The target is a bacterial glutaredoxin domain-containing protein: MKIILYSTGCPKCKVLKHKLEEKGIAYTENNTVDEMLSLGIVQVPVLSVDGELLDFQTANQWVNQH

The starting binder is an antibody Fv: VH: QVQLQESGPGLVKPSETLSLTCTVSGGSISSSSQSWGWIRQPPGKGLEWIGSIFGSGKTFYNPSLKSRVTISVDTSKNQFSLKMNSMTAADTAVYYCARVRILYLSDSQHLVLVIMNYWGQGTLVTVSS VL: QSALTQPPSVSGAPGQRVAISCTGSSANIGAGNEVHWYQQLPRTAPKLLIYGNTNRASGVPDRFSGSQSGTSASLVITGLQPEDEADYFCQSADNIPNGAVFGTGTKVTVL

Backbone model:
């Protein structure tokens, strides 16, 4: 399972990062704006779960369940 | 390839409302990853961003113009439009529509990035009695 | 709210190098917001030239390059050609007030 957190360091970005770390979920953080644009990302944070892009609300629910 | 065409009146009387439409061809206005914007340029002067809109109807406005600007979409006609109230001589400008890439913060709605990656040809709007 | 500051004009002979500065503040470029550049040929619409500080838009020759440091950005044209005579605008996102902000514009004249 490959988990990528697309982040700019915003408050919700930090919340999601903290939750991933509390749950012990391995992830990589990507701060590259140009890559975010190429993927069609329009708002941050976004969590990628095996390539599926989850917005903050959906990502928060996903992390809570895992 | 996307093309953008502005349409609307070239002359507006002071205190009246400007109404412009941008027709998008060669691409869908409904794309979730693209937004659409209005920019103006007074003759011989610089560029001013007016605002932007996603196909969903989500908008971002220049704070200095927000009180008199409305941007809207018509997905069935593949168009978006600008309405600007209370026009004055200072609003005389070439008005451009554009395809815009936006990245924003989900919580505060602050813009991280705004790129006008493709522009229409522009239409001159003169405000005169 | 505040325009990014650019020199009103720069000039060079064909083949020379010209540089255009774009000076912002802590609320835009200095906050880490990226700088984009637009070329406006006479009586035409602006065209995206550089985005994300350094990335050339599709079809832009490599003699155009962008950079950013501190509260400022720069556009450099090497090997200046007659067709480069145009107005150039920088642009970034402004945090206060929230919005897109353009530079004051620079006319490049090819001698």
């Amino acid at each position: 399972m490959k988990i990528i957190l697309y982040s700019t360091g915003c408050p919700k970005c930090k919340v999601l990062k903290h939750k991933l770390e509390e749950k012990g979920i391995a992830y990589t953080e990507n701060n590259t704006v140009d890559e975010m644009l190429s993927l069609g990302i329009v708002q941050v944070p976004v969590l990628s779960v095996d390539g599926e892009l989850l917005d903050f609300q959906t990502a928060n629910q996903w992390v809570n369940q895992h | 390839q996307v093309q953008l065409q502005e349409s609307g009146p070239g002359l507006v009387k002071p205190s009246e409302t400007l109404s412009l439409t941008c027709t998008v061809s060669g691409g869908s206005i409904s794309s979730s990853s693209q937004s659409w914007g209005w920019i103006r340029q007074p003759p011989g002067k610089g560029l001013e961003w007016i605002g932007s809109i996603f196909g969903s109807g989500k908008t971002f406005y220049n704070p200095s113009l927000k009180s008199r600007v409305t941007i809207s979409v018509d997905t069935s006609k593949n168009q978006f439009s600008l309405k600007m109230n209370s026009m004055t001589a200072a609003d005389t400008a070439v008005y451009y529509c554009a395809r815009v890439r936006i990245l924003y913060l989900s919580d505060s709605q602050h813009l991280v990035l705004v790129i006008m990656n493709y522009w229409g040809q522009g239409t001159l709007v003169t405000v005169s009695s | 709210q505040s325009a990014l500051t650019q020199p009103p004009s720069v000039s060079g002979a064909p083949g020379q190098r010209v540089a255009i500065s774009c000076t912002g503040s802590s609320a835009n470029i200095g906050a880490g917001n990226e700088v984009h550049w637009y070329q406006q040929l006479p009586r035409t619409a602006p065209k995206l030239l550089i985005y994300g500080n350094t990335n050339r838009a599709s079809g832009v020759p490599d003699r155009f390059s962008g950079s950013q440091s501190g509260t400022s950005a720069s556009l450099v044209i090497t090997g200046l050609q007659p067709e480069d005579e145009a107005d150039y605008f920088c642009q970034s996102a402004d945090n206060i007030p929230n919005g897109a902000v353009f530079g004051t514009g620079t006319k490049v004249t090819v001698l």

The site centers on a target loop running from Gly40 to Pro45. Around it lie Val33, Asp34 and Leu37 on a helix, and Cys10, Pro11 and Lys12 where another loop turns into a helix. The antibody reaches this surface mainly through CDR-H3, whose backbone hydrogen-bonds to that of Val42 and Val44.

Antibody residues are marked VH or VL, and residues without a chain label belong to the target. Numbering runs sequentially along each chain and follows no antibody scheme. Each mutant is compared with the template, meaning the best design so far. All the complexes are computer models, so every binding outcome is a prediction rather than a measurement.

## VH R101F

VH Arg101, in CDR-H3, rests against Leu37 and hydrogen-bonds to its backbone. Judged against the template, the R101F mutant's predicted hold on the target is looser.

The mutant has no reliable pose, so its contacts are unknown. Phenylalanine might seem a natural partner for leucine, but arginine's flexible chain and polar tip may suit this spot better than a rigid ring.

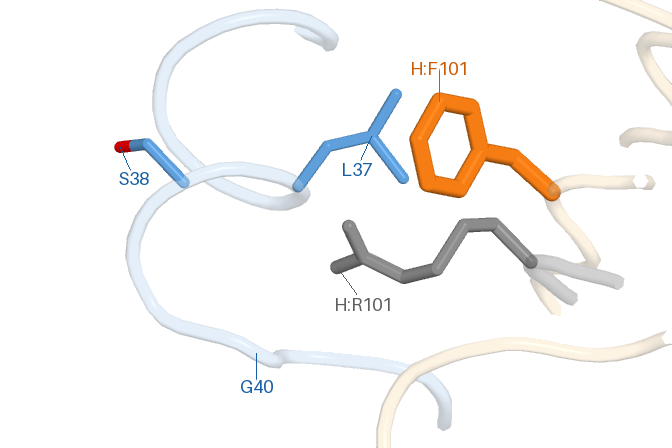
VH R101F beside Leu37, Ser38 and Gly40, with the old side chain in gray, the new one in orange and target residues in blue. Throughout, dashed lines are the polar contacts of just the one model drawn; some don't hold up in repeat predictions, and the text doesn't count them.

## VH I115H

VH Ile115, further along CDR-H3, only grazes Leu37. When I115H is modeled, the stability of the complex is essentially unaffected.

The histidine finds no lasting contact. Elsewhere, VL Asn55 gains a hydrogen bond to Asp34, while VL Glu34 comes close to that same negative charge. These shifts may offset each other, and the isoleucine probably had little to lose.

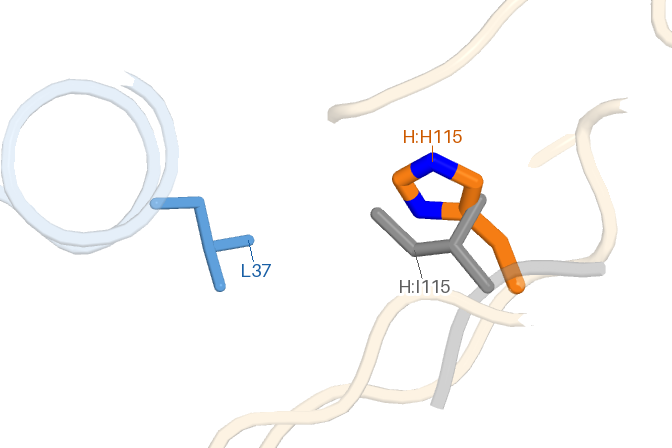
VH I115H near Leu37.

## VH Y104G

VH Tyr104 pairs its backbone with Val42 and Val44, packs against Val42 and Gln43, and hydrogen-bonds to Gln43. With Y104G, predicted binding comes out much weaker than for the template.

No dependable pose emerges. Glycine can still make backbone hydrogen bonds, but it removes the whole side chain and adds flexibility, probably just where CDR-H3 needs to hold its shape.

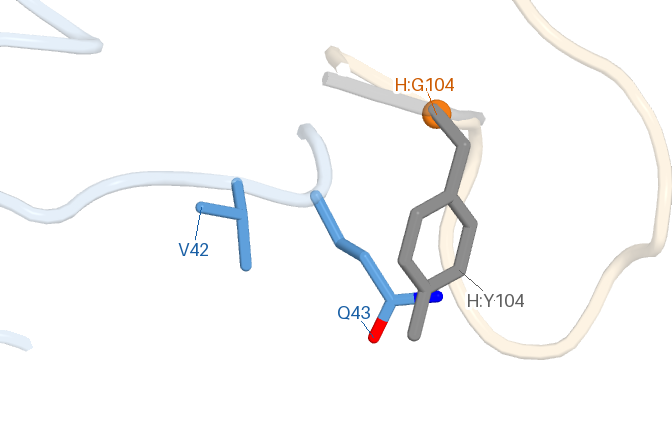
VH Y104G with Val42 and Gln43.

## VH Y104R

The same tyrosine, lying across Val42 and Gln43, now becomes arginine. Were the binder to take on Y104R, the expected result would be a loss of binding.

Again the model cannot settle on a complex. Arginine is large and can donate hydrogen bonds, so size and polarity alone seem insufficient. The flat shape of tyrosine may matter too.

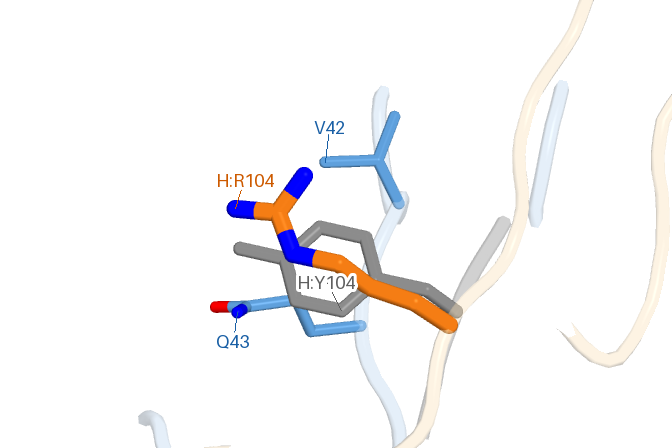
VH Y104R with Val42 and Gln43.

## VH F54A

VH Phe54, in CDR-H2, packs against Val42. When F54A is introduced, the modeled complex is weaker.

Alanine hardly reaches the valine, and VH Ser33 also loses its contact with Gly40. The ring likely supplies nonpolar cover for this part of the target loop that a methyl group cannot match.

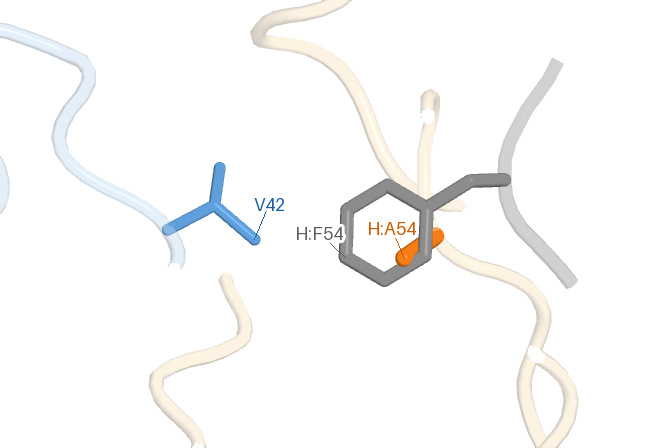
VH F54A next to Val42.

## VH S32T

VH Ser32, in CDR-H1, makes only glancing contact with Val42. Judged against the template, the S32T mutant's computed hold is neither firmer nor looser.

Threonine's contact with Val42 is just as faint. The position seems too peripheral for an extra methyl group to matter.

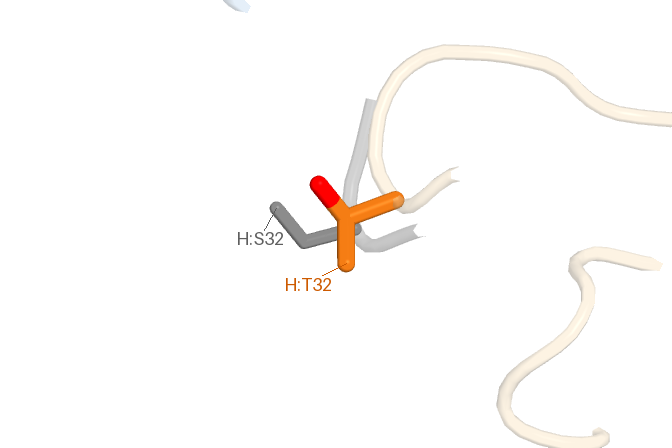
VH S32T, with no target residue close enough to be drawn.

## VL Y51L

VL Tyr51 is a framework residue that brushes Asp34. When Y51L is modeled, the complex is about as stable as before.

Leucine makes no consistent contact with the target. Giving up so light a touch apparently costs little in this template.

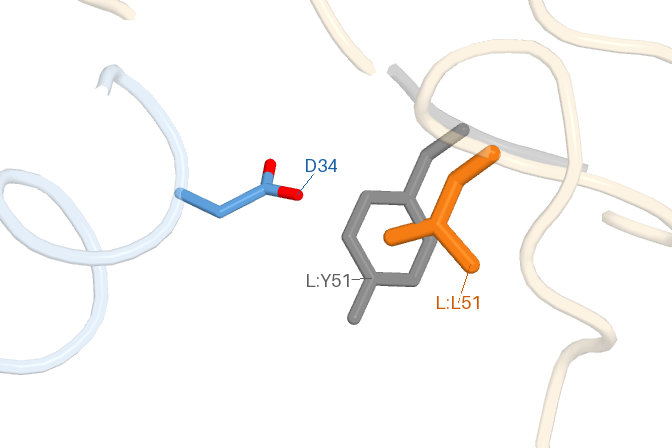
VL Y51L near Asp34.

## VH L103M

Back in CDR-H3, VH Leu103 nestles against Ile41, Val42, Gln43 and Val44. With L103M, predicted binding comes out weaker than for the template.

The substitution looks conservative, yet it leaves the pose uncertain. Methionine is similarly hydrophobic but unbranched and more flexible, which suggests that this largely nonpolar patch is sensitive to shape.

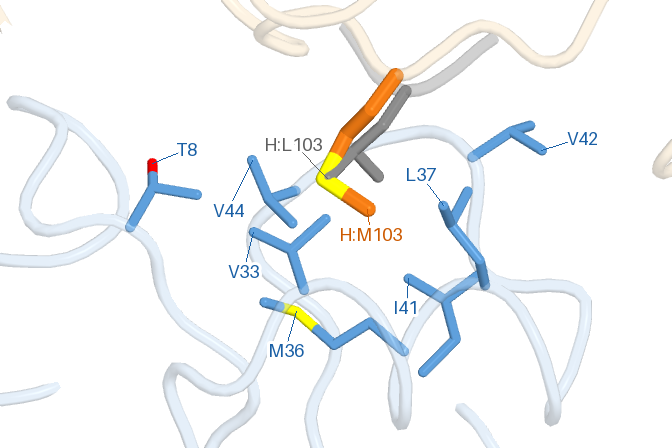
VH L103M among Thr8, Val33, Met36, Leu37, Ile41, Val42 and Val44.

## VH D107R

VH Asp107 sits against Lys12, placing a negative side chain near a positive one. Were the binder to take on D107R, the predicted result would be a large loss of binding.

The mutant yields no trustworthy pose. Reversing the charge beside a lysine is a plausible cause, though arginine's greater bulk could also disturb the loop.

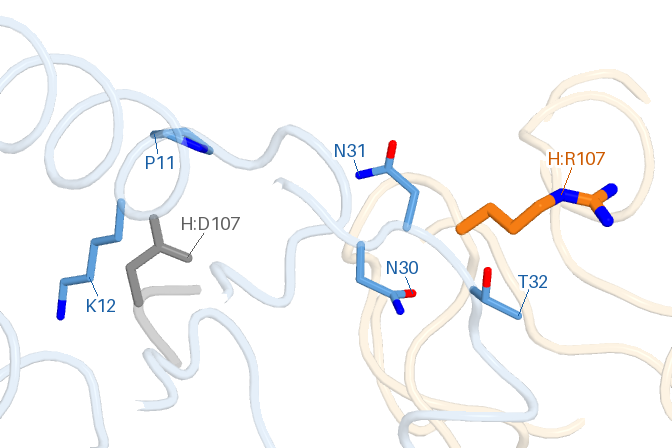
VH D107R, laid onto the template's pose, with Pro11, Lys12, Asn30, Asn31 and Thr32.

## VH D107L

This substitution replaces the same aspartate beside Lys12 with an uncharged, nonpolar side chain. When D107L is introduced, the complex is predicted to be much weaker.

Here too the pose is unresolved. Leucine has no positive charge, so repulsion cannot account for both results. More likely the aspartate itself contributes, by complementing Lys12 or by helping to shape CDR-H3.

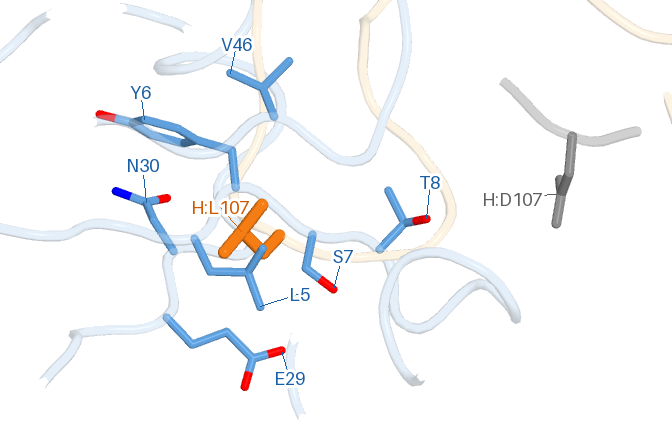
VH D107L, laid onto the template's pose, with nearby residues including Tyr6, Ser7, Thr8, Glu29 and Asn30.

## VH V112L

VH Val112, also in CDR-H3, has no persistent contact with the target. Judged against the template, the V112L mutant's predicted hold is firmer, and it becomes the new template.

The longer leucine just reaches Thr8 and Val44, perhaps filling a little empty space. VL Asn55 and VL Glu34 also approach Asp34, but they did so in I115H with no net benefit. The new contacts are light and explain the gain only in part.

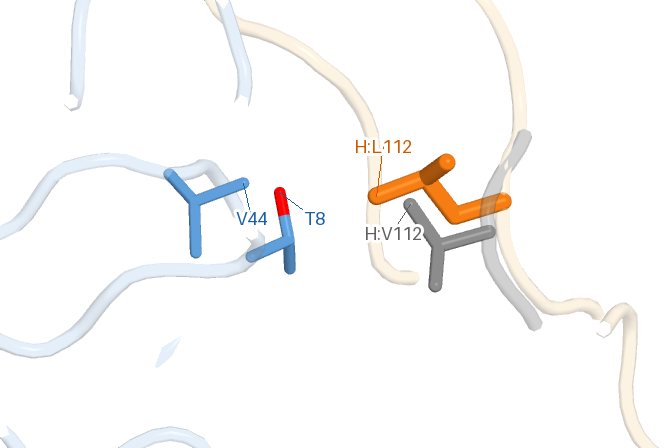
VH V112L with Thr8 and Val44.

## VH L113Y

Next door, VH Leu113 packs against Leu37. When L113Y is modeled, the complex is greatly stabilized, and this substitution joins V112L in the template.

Tyrosine spans both Val33 and Leu37, about one helical turn apart, and its broad ring probably covers this hydrophobic face more fully. Other CDR-H3 contacts shift as well. VH Leu105 now packs on Lys12, and the backbone of VH Ser106 hydrogen-bonds to that lysine. Meanwhile, VH Asp107 leaves Lys12, and the serine gives up its packing on Gln43 and its side-chain bond to Val44. Some of the gain may come from this rearrangement.

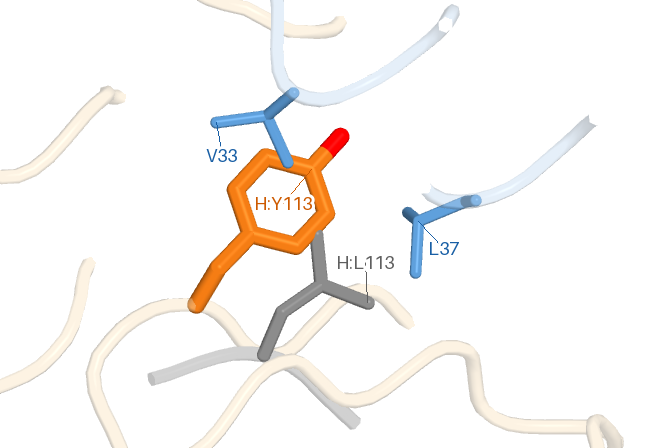
VH L113Y with Val33 and Leu37.

## VH S106N

In the updated template, VH Ser106 hydrogen-bonds to Gln43, while its backbone bonds to Lys12 and pairs with Val44. With S106N, computed binding comes out far weaker than for the template.

Asparagine looks well connected: it keeps the Val44 pairing, hydrogen-bonds to Lys12 and Gln43, and packs on Gln43. However, VH Asp107 loses a backbone hydrogen bond to Gln43 and returns to Lys12, which VH Leu105 no longer touches. This partial reversal of the shift seen with L113Y may be the cost, although the contacts alone do not explain its size.

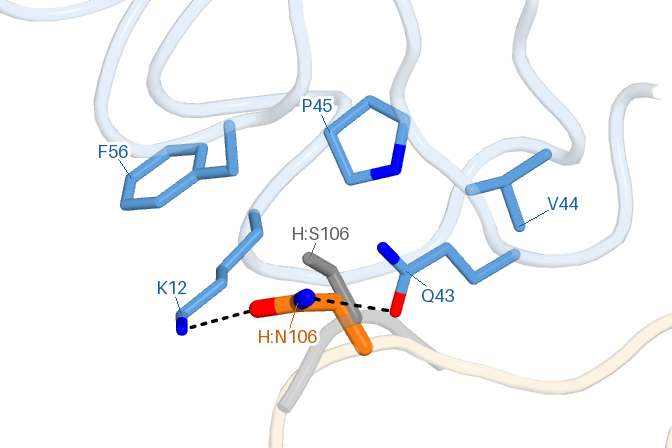
VH S106N among Lys12, Gln43, Val44, Pro45 and Phe56.

## VH R101Y

VH Arg101 still packs on Leu37 in this template, though without its earlier hydrogen bond. Were the binder to take on R101Y, the expected result would be a large loss of binding.

Tyrosine packs on Leu37 too, so the contacts offer no clear explanation. Both aromatic substitutions here lower predicted binding, hinting that arginine's charge or flexibility matters beyond any direct bond to the target.

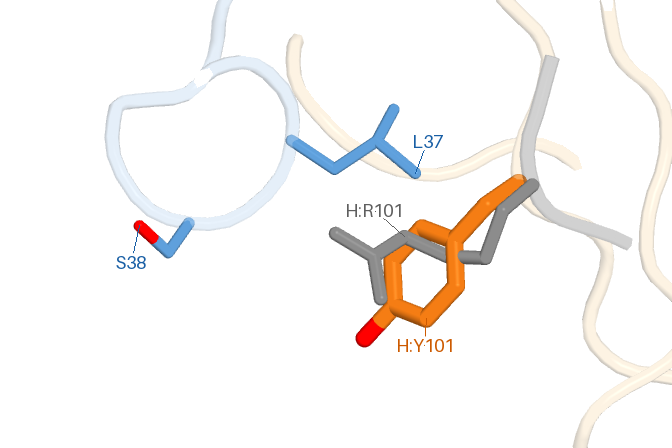
VH R101Y beside Leu37 and Ser38.

## VH Y104F

VH Tyr104 still packs on Val42 and Gln43 and hydrogen-bonds to the latter, and phenylalanine removes only its hydroxyl. When Y104F is introduced, the modeled complex is much weaker.

The ring packing and backbone pairing survive, but the hydrogen bond to Gln43 is gone. Neighboring contacts also slip toward their starting arrangement: VH Leu105 and VH Ser106 let go of Lys12, and VH Asp107 trades its bond to Gln43 for contact with the lysine. Taken with the glycine and arginine mutants, this suggests that the position needs ring and hydroxyl together.

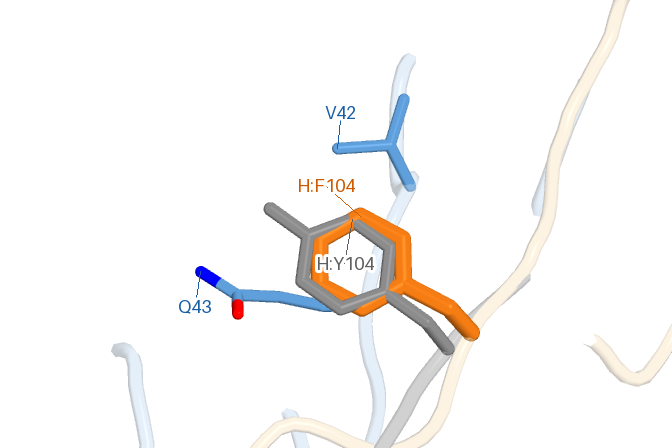
VH Y104F with Val42 and Gln43.

## VH L105E

VH Leu105 lies against Cys10 and Lys12. Judged against the template, the L105E mutant's predicted hold is firmer, so the substitution is carried forward with V112L and L113Y.

Glutamate keeps that packing, extends it to Pro11 and hydrogen-bonds to the backbone of Lys12. VH Ser106 also regains its side-chain bond to the Val44 backbone and packs on Phe56. Pro11 and Lys12 begin a helix, where exposed backbone NH groups and a partial positive charge tend to welcome a carboxylate. Glutamate probably acts as a cap for this helix end, which leucine cannot do.

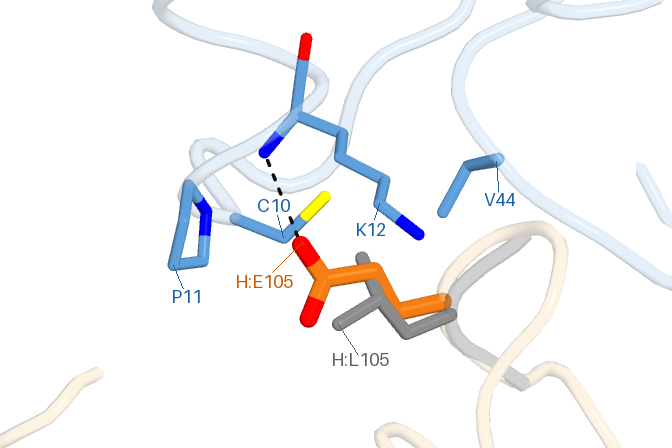
VH L105E with Cys10, Pro11, Lys12 and Val44.

## VH S106F

VH Ser106 now touches Phe56, bonds to Lys12 through its backbone, and bonds to Val44 through both backbone and side chain. When S106F is modeled, stability is about unchanged, so the template keeps its serine.

Phenylalanine preserves the backbone bonds and packs against Lys12, Asp55, Phe56 and Gln57. The wider contact may just compensate for the lost hydroxyl. Since this large ring is tolerated, size alone is unlikely to explain the asparagine result, although the templates differ.

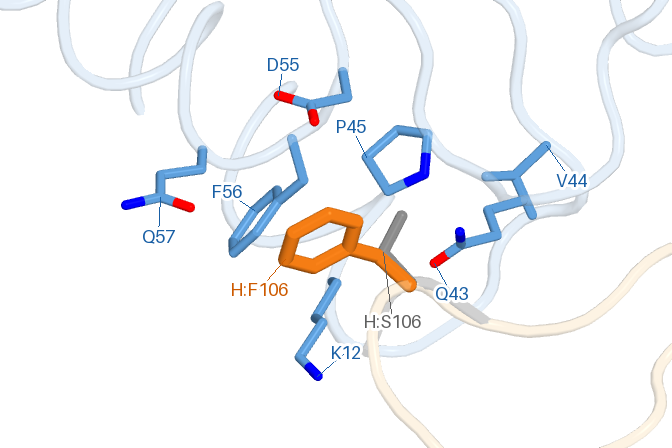
VH S106F among Lys12, Gln43, Val44, Pro45, Asp55, Phe56 and Gln57.

## What this target wants from a binder

The best design carries VH L105E+V112L+L113Y. It has a confidently modeled interface and is predicted to bind far better than the starting antibody.

Its sequence is: VH: QVQLQESGPGLVKPSETLSLTCTVSGGSISSSSQSWGWIRQPPGKGLEWIGSIFGSGKTFYNPSLKSRVTISVDTSKNQFSLKMNSMTAADTAVYYCARVRILYESDSQHLLYVIMNYWGQGTLVTVSS VL: QSALTQPPSVSGAPGQRVAISCTGSSANIGAGNEVHWYQQLPRTAPKLLIYGNTNRASGVPDRFSGSQSGTSASLVITGLQPEDEADYFCQSADNIPNGAVFGTGTKVTVL

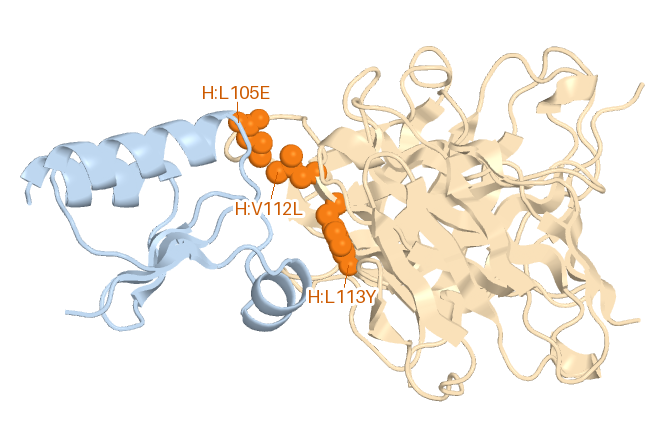
The whole final complex, with the target in pale blue, the binder in pale orange and the side chains that differ from the start as orange spheres.

The predictions favor a CDR-H3 that pairs its backbone with Val42 and Val44 through VH positions 104 and 106. Around that pairing, they favor tyrosine at VH 104 to pack on and hydrogen-bond to Gln43, branched leucine at VH 103 against Ile41 and Val44, and phenylalanine at VH 54 over Val42.

The modeled gains come on either side of this core. The Val33 and Leu37 face prefers a broad tyrosine ring at VH 113, the largest improvement. The helix start at Pro11 and Lys12 prefers glutamate at VH 105. Leucine at VH 112 adds nonpolar reach and packs on Cys10 in the final complex.

The predictions argue against replacing VH Arg101 with an aromatic residue, or VH Asp107 with a positive or hydrophobic one. VH 106 accepts serine or phenylalanine but disfavors asparagine. The substitutions tried at the lightly touching VH 32, VH 115 and VL 51 make little difference. In the core, even changes as modest as L103M and Y104F are best avoided, as both weaken predicted binding.